User: The target is an FmdB family regulatory protein from Pseudomonadota.

Target sequence: MTQFLHNFVCFDCQISFKRPATSNSATGSAHLPESELAHNCPNCGHKMAFMGRNFATPSKADNSAWLAAKCLWEAGFRYSGSGYHSDPRLPRTKQEAAAFVEQNPKHAQRIGQPSNWSKYA

Starting antibody Fv, numbered sequentially along each chain: VH: EVQLQQSGAELVRPGALVKLSCKASGFSLSKLRTHWVKQRPEQGLELIGWIVAKKDRIIYDPKFQDKASITADTSSNTAYLQLSSLTSEDTAVYYCARTGLLSLAYWGQGTTLTVSS VL: DIKMTQSPSSMSASLGESVTITCKASRDIYNLLSWYQQKPWKSPKTLIYYTDKLADGVPSRFSGSGSGQDYSLTISSLESDDTATYYCLQADSDLFTFGSGTKLELK

In silico complex, binder last:
């Protein structure tokens, strides 16, 4: 059985990699809220943020999308499942992200621990 | 535009201490990993360790933990490699290199260290 | 600590031929592998990053492939300028690890 790979990102370098999030290679989970495994950015050494299996990596040049993803991640959003039918789609622009977080405290994808990227180690 | 300029060749005696430098231009040492790499004559490349100055994060290969000390001065944008208790095994070319493109994308010209009685 | 086993240690080949150099990691490195060319008395130069991406200015006759633990560099249509030592590097752990190198000589 193939182990699920999940997207990990470095918001400083705006890069993403697919890595395992669990030590058990036979286990797959679409709803994993956090990673059991730590991975560090090859470029800057910062601990990478676990985004989840369904994260669509923005292009490196799309700074607005990266800032939106960072804002959502800090608020506890993870791309490890789908929202309810009534849940709005996660925004992909910086302008929309902060209000979206305030307006959606019960969103089905808001399953992770809130965090502060600058202190995340 | 990114450049790493290393200090000149060194000829030193066994037991001495030497400090090699690597001045960066076109980027800040504080943001990205700067690596030190050793290459003995006609031998392969060995990682010594790396530093990210702003995060005060320094990692050494265990093989070099008691031999090498990596530091940086952000005001001069210069990284340093200090080697102690020198022996003939320390005779090598020493490179500094900065990460980019998920690799060691930028290399200094190398500093030749010769340890001779 | 990830060990990189690079082979062969040396090889000779003729102009216009193709050669393949391999690296095997002691565990899966999730495609975080790069290849370097080093000519005598010169600093290494990046050829390939992230398994198969060409660095700027590198001719397309250089190609990389692999996944998991097993990675390859192929140099097609060899030119005399390709005489060099080639190294792989894994970047999956905090401490990067080089392969032992492959010295390529043109006949």

Reply: All structures and binding outcomes here are computed predictions, not measurements.

User: The first candidate is VH V52T+L101D. V52 in CDR-H2 grazes target C44, and L101 in CDR-H3 grazes target N43. In which direction does the pair push predicted binding?

Reply: Upward, making this the running best. VH T52 packs against target G45 and H46, and VH D101 forms a salt bridge with target K60. VH K54 and D56 also gain contacts with target H46. Polar groups plausibly suit these spots better than underused hydrophobic ones, though neither mutation can be credited alone.

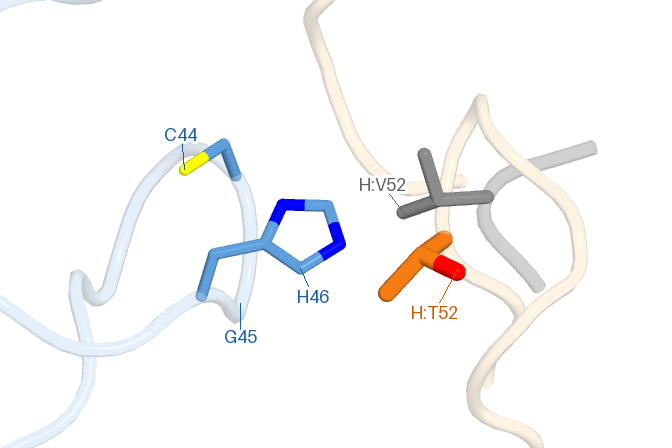
VH V52T near target C44, G45 and H46, with the old side chain gray, the new one orange and target residues blue. Each close-up shows one of several predicted models, with close polar atoms joined by dashes; a bond that most other predictions lack is treated as absent in the text.

User: VL D92 in CDR-L3 forms a salt bridge with target R19. What does D92L do to predicted affinity?

Reply: It lowers it, so D92 stays. Leucine packs against target R19 and L37, but that apparently fails to repay the lost charge pairing.

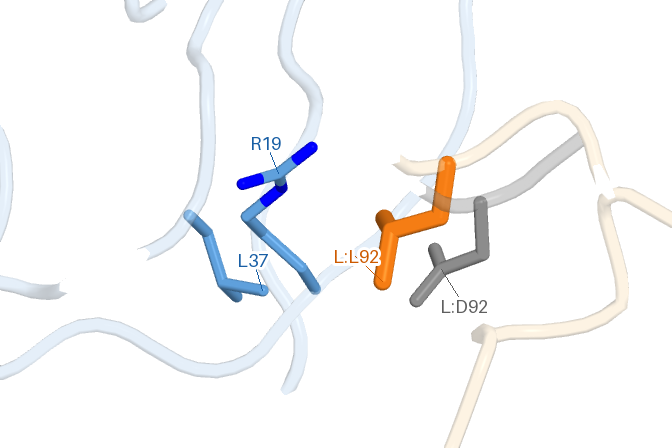
VL D92L with target R19 and L37.

User: VH S103 in CDR-H3 only brushes target N43. Assume S103Q is introduced. Is binding predicted to drop?

Reply: No, it's predicted to stay level, and the running best is unchanged. Glutamine makes the same marginal contact, so its extra length seems to buy nothing.

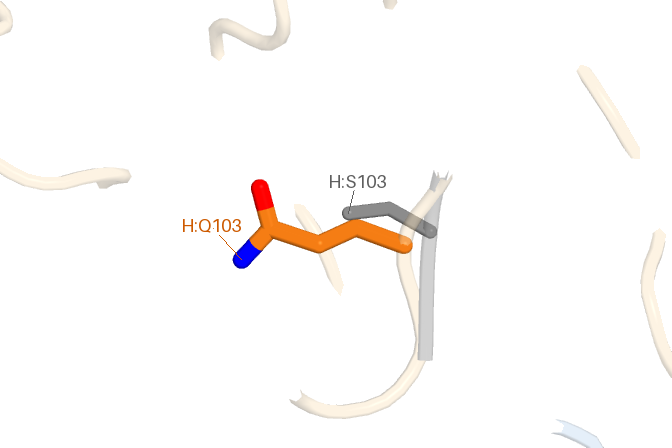
VH S103Q, with no target residue close enough to draw.

User: VH G100, also in CDR-H3, makes glancing contact with target N43. Which way does G100F push predicted binding?

Reply: Downward, so glycine stays. The ring rests against target K60, and VH T99 gains packing and a backbone hydrogen bond at target P42. These gains don't explain the decline. The loop may need glycine's flexibility or small size.

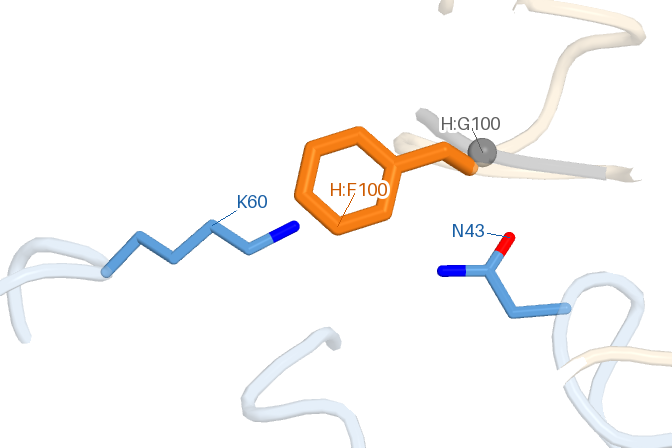
VH G100F with target N43 and K60.

User: Back to VH S103 and its faint contact with target N43. What does S103Y do to predicted affinity?

Reply: It lowers it sharply, and serine is kept. The complex can't be modelled with confidence, so there are no reliable new contacts to read. Since flexible glutamine is tolerated, a rigid, bulky ring may disturb how CDR-H3 sits.

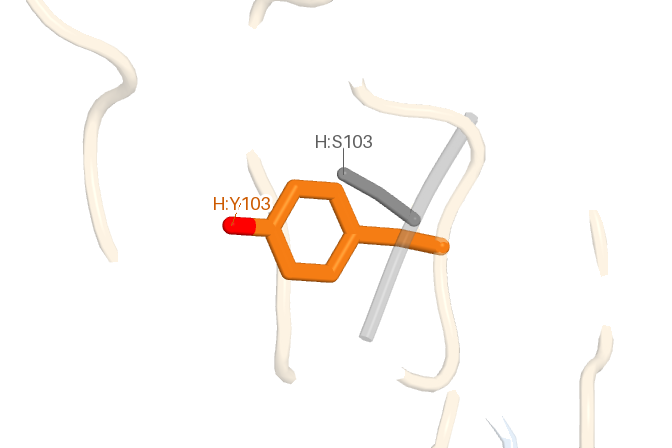
VH S103Y laid onto the earlier design's pose, with no target residue close enough to draw.

User: VH K31 in CDR-H1 skims target D12 and C44. With K31G, is binding predicted to drop?

Reply: No, it should stay about level, and the running best keeps K31. Glycine retains only the light touch on target C44. The lysine probably contributes little, despite the acidic residue nearby.

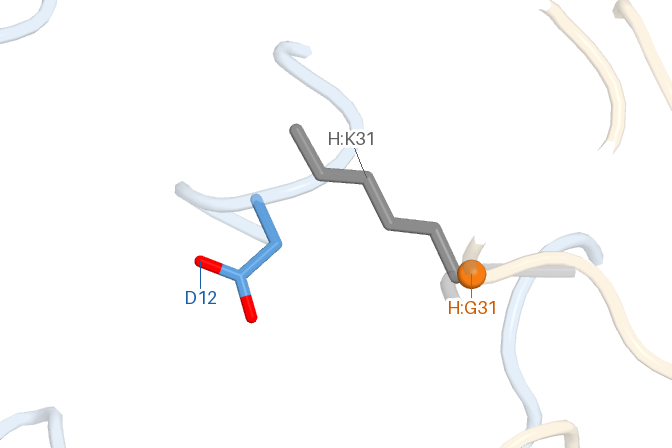
VH K31G with target D12.

User: Next is VH R33Q+D101I. R33 in CDR-H1 hydrogen-bonds to the backbone of target C41 and P42, packs along P42 to C44, and shares a backbone-to-backbone bond with N43. D101 pairs with target K60. In which direction does predicted binding move?

Reply: Steeply downward, so neither is kept. VH Q33 retains the backbone bond to target N43 and packing on N43 and C44, but loses the bonds to C41 and P42. VH I101 gives up the salt bridge and merely grazes target N43. CDR-H2 shifts too: W50 loses target G45, and T52 and K54 lose their packing on target H46, while VH K55 reaches target H46 and A121. Arginine's long reach to backbone carbonyls is probably important, but the two mutations' effects can't be separated.

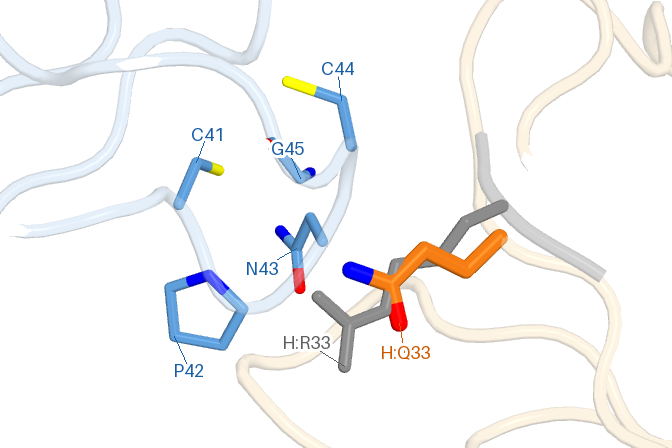
VH R33Q with target C41, P42, N43, C44 and G45.

User: VL A91 in CDR-L3 lies just within reach of target P42. What does A91V do to predicted affinity?

Reply: Nothing meaningful, so the running best stands. Valine packs against the proline, but VH R33, VH L102 and VL F96 already contact it, which may leave little to gain.

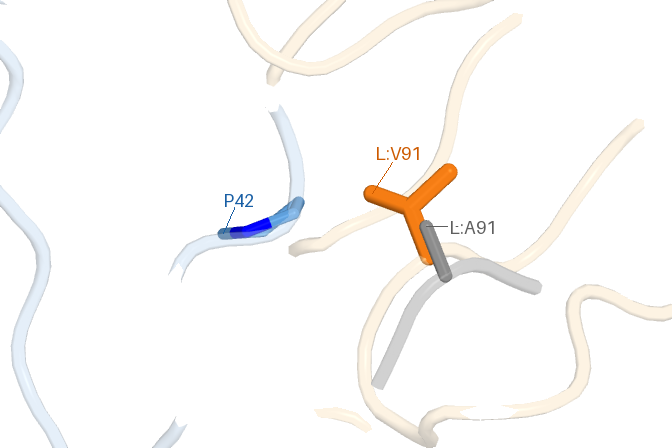
VL A91V with target P42.

User: VL Y30 in CDR-L1 lies against target R19 and P20. Assume Y30F is made. Is binding predicted to drop?

Reply: No, it's predicted to hold steady, and Y30 remains. Phenylalanine packs on the same two residues, suggesting that the ring makes the contact and the hydroxyl is dispensable.

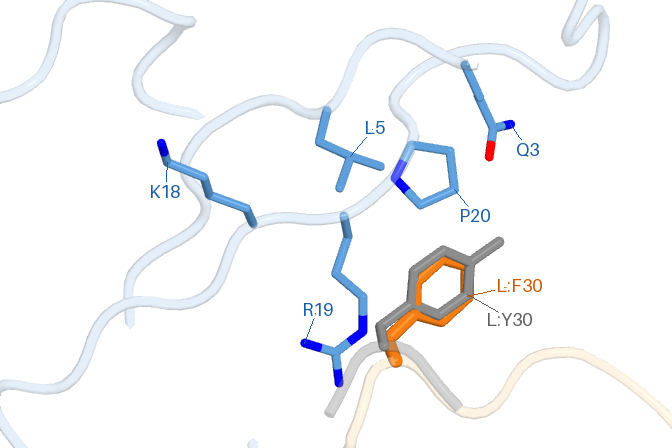
VL Y30F with target Q3, L5, K18, R19 and P20.

User: VH K55 in CDR-H2 has no consistent contact with the target. Which way does K55Y push predicted binding?

Reply: Upward, and it joins V52T+L101D in the running best. The tyrosine hydrogen-bonds to target D12 and packs against C44 and H46. VH L32 and T52 gain packing on target C44, and T52 also bonds to its backbone, while VH T52, K54 and D56 give up their contacts with target H46. A ring with a polar tip likely suits this patch because it can cover the cysteine and histidine while reaching the aspartate.

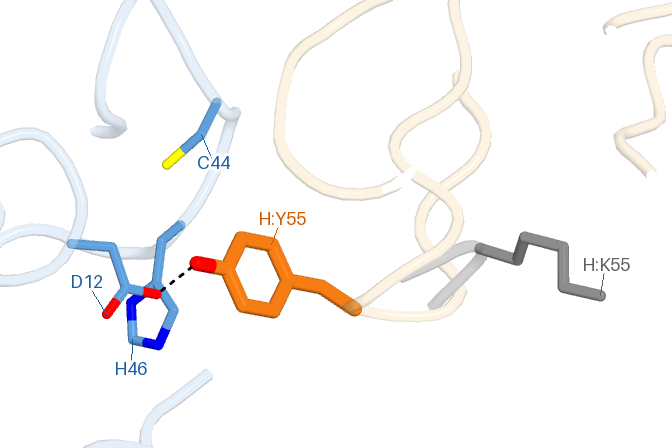
VH K55Y with target D12, C44 and H46, the old binder laid onto the new pose.

User: Returning to VL D92 and its salt bridge with target R19, what does D92Y do to predicted affinity?

Reply: Nothing meaningful, and D92 stays. Tyrosine replaces the salt bridge with packing against target R19. An aromatic face can interact favorably with arginine's charged group, which may compensate where leucine doesn't, though the two are compared with different running bests.

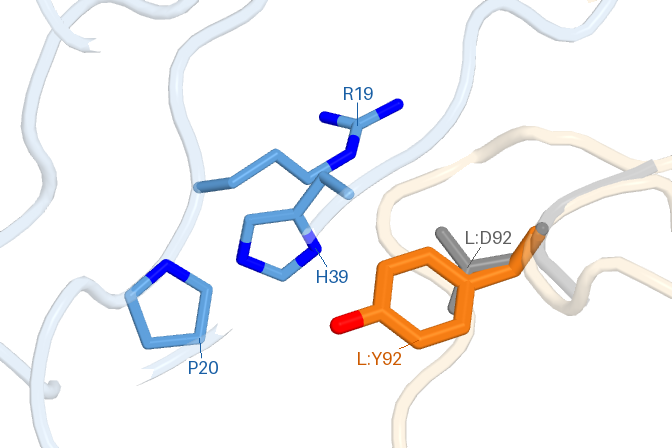
VL D92Y with target R19, P20 and H39.

User: Now VH L102W + VL Y50P. L102 in CDR-H3 packs on target F17 and P42 and has a backbone hydrogen bond with N43. Y50 in CDR-L2 just brushes target F17. Is binding predicted to drop?

Reply: Yes, it's predicted to drop heavily, and both are discarded. VH W102 keeps leucine's contacts and adds target I15, while VL P50 has no stable contact. VH D101 regains a salt bridge with target K60, but three packing contacts go: VH L32 on target C44, VL L32 on target P42 and VL D94 on target N40. Tryptophan may crowd the interface, proline may distort CDR-L2, or both.

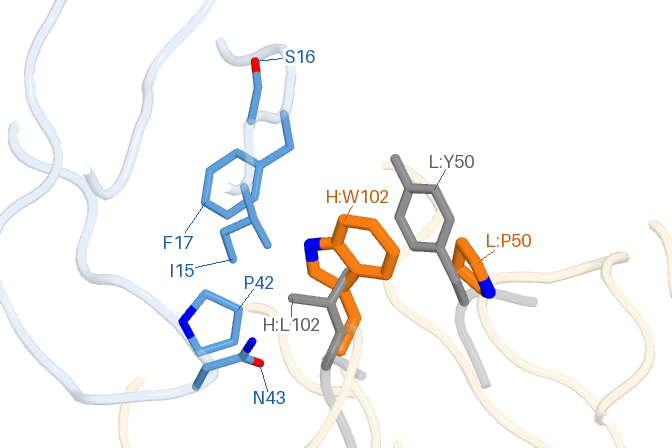
VH L102W + VL Y50P with target I15, S16, F17, P42 and N43.

User: VH R57 in CDR-H2 hydrogen-bonds to the backbone of target G45. In which direction does R57K push predicted binding?

Reply: Upward, so it is carried into the running best. Lysine makes the same bond to target G45, so the contacts don't explain the gain. Its smaller charged tip may simply fit more easily.

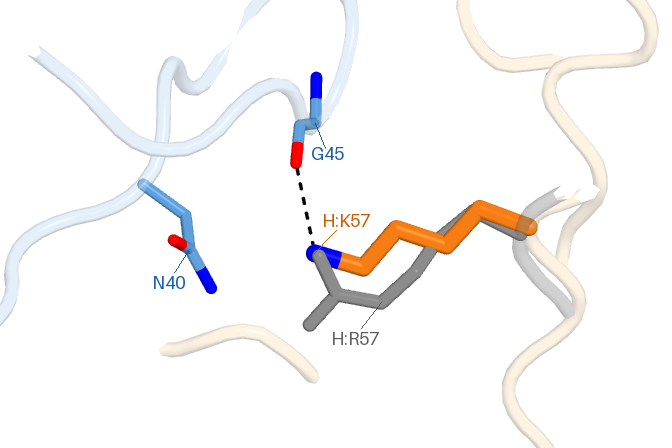
VH R57K with target N40 and G45.

User: Consider VH T99N+L102N in CDR-H3. T99 packs on target N43 and bonds to its backbone. L102 covers target F17 and P42 and has its backbone bond with N43. What does the pair do to predicted affinity?

Reply: It lowers it, and the running best is unchanged. VH N99 still packs on target N43, but its hydrogen bond moves to the backbone of P42. VH N102 keeps target F17 and the backbone bond and adds another bond to N43, but loses P42. A polar amide probably suits that hydrophobic patch poorly, although the change at VH 99 may share the cost.

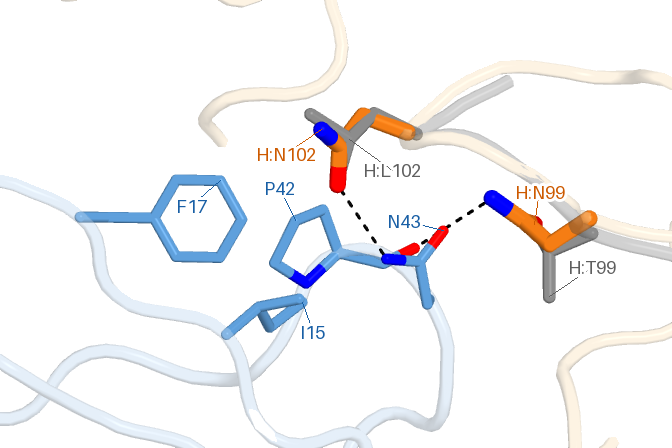
VH T99N+L102N with target I15, F17, P42 and N43.

User: Which design comes out best overall?

Reply: The one carrying VH V52T+K55Y+R57K+L101D, with VL unchanged. It is predicted to bind far better than the starting design, and its interface is modelled with confidence.

Its sequence: VH: EVQLQQSGAELVRPGALVKLSCKASGFSLSKLRTHWVKQRPEQGLELIGWITAKYDKIIYDPKFQDKASITADTSSNTAYLQLSSLTSEDTAVYYCARTGDLSLAYWGQGTTLTVSS VL: DIKMTQSPSSMSASLGESVTITCKASRDIYNLLSWYQQKPWKSPKTLIYYTDKLADGVPSRFSGSGSGQDYSLTISSLESDDTATYYCLQADSDLFTFGSGTKLELK

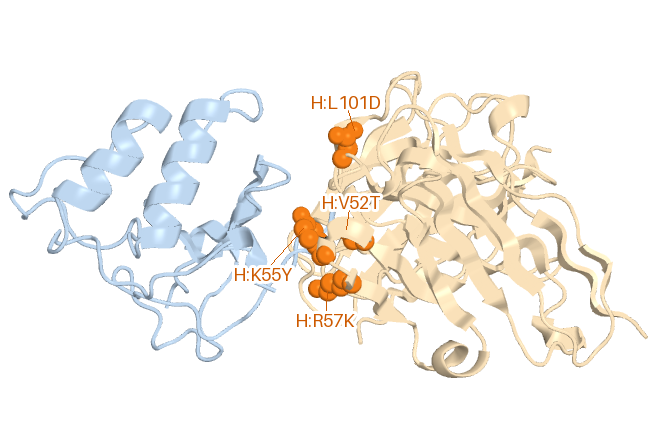
The whole final complex, with the target pale blue, the binder pale orange and side chains that differ from the start as orange spheres.

User: What does this target want from a binder?

Reply: The predictions favor gripping the target loop from N40 to H46, largely through its backbone. VH R33 bonds to target C41 and P42, VH T99 to N43, VH T52 to C44 and VH K57 to G45. That suggests long basic donors at VH 33 and 57, with lysine preferred at 57, and small hydroxyl side chains at 52 and 99. VL D94 adds a bond to target N40.

They also favor hydrophobic cover for target F17 and P42, from VH L102, VL L32 and VL F96. Tyrosine at VH 55 covers target C44 and H46 and bonds to D12, which also pairs with VH K54 in the final model. Target R19 is suited by aspartate or tyrosine at VL 92 and an aromatic ring at VL 30. VH D101's salt bridge with target K60 comes and goes, so it looks less dependable.

The predictions disfavor phenylalanine at VH 100, tyrosine at VH 103 and leucine at VL 92. Replacing VH R33 or L102 looks risky too, though each is only changed alongside another mutation. Extra contacts alone are a poor guide: the favored additions pair polar groups with the target while keeping the hydrophobic cover intact.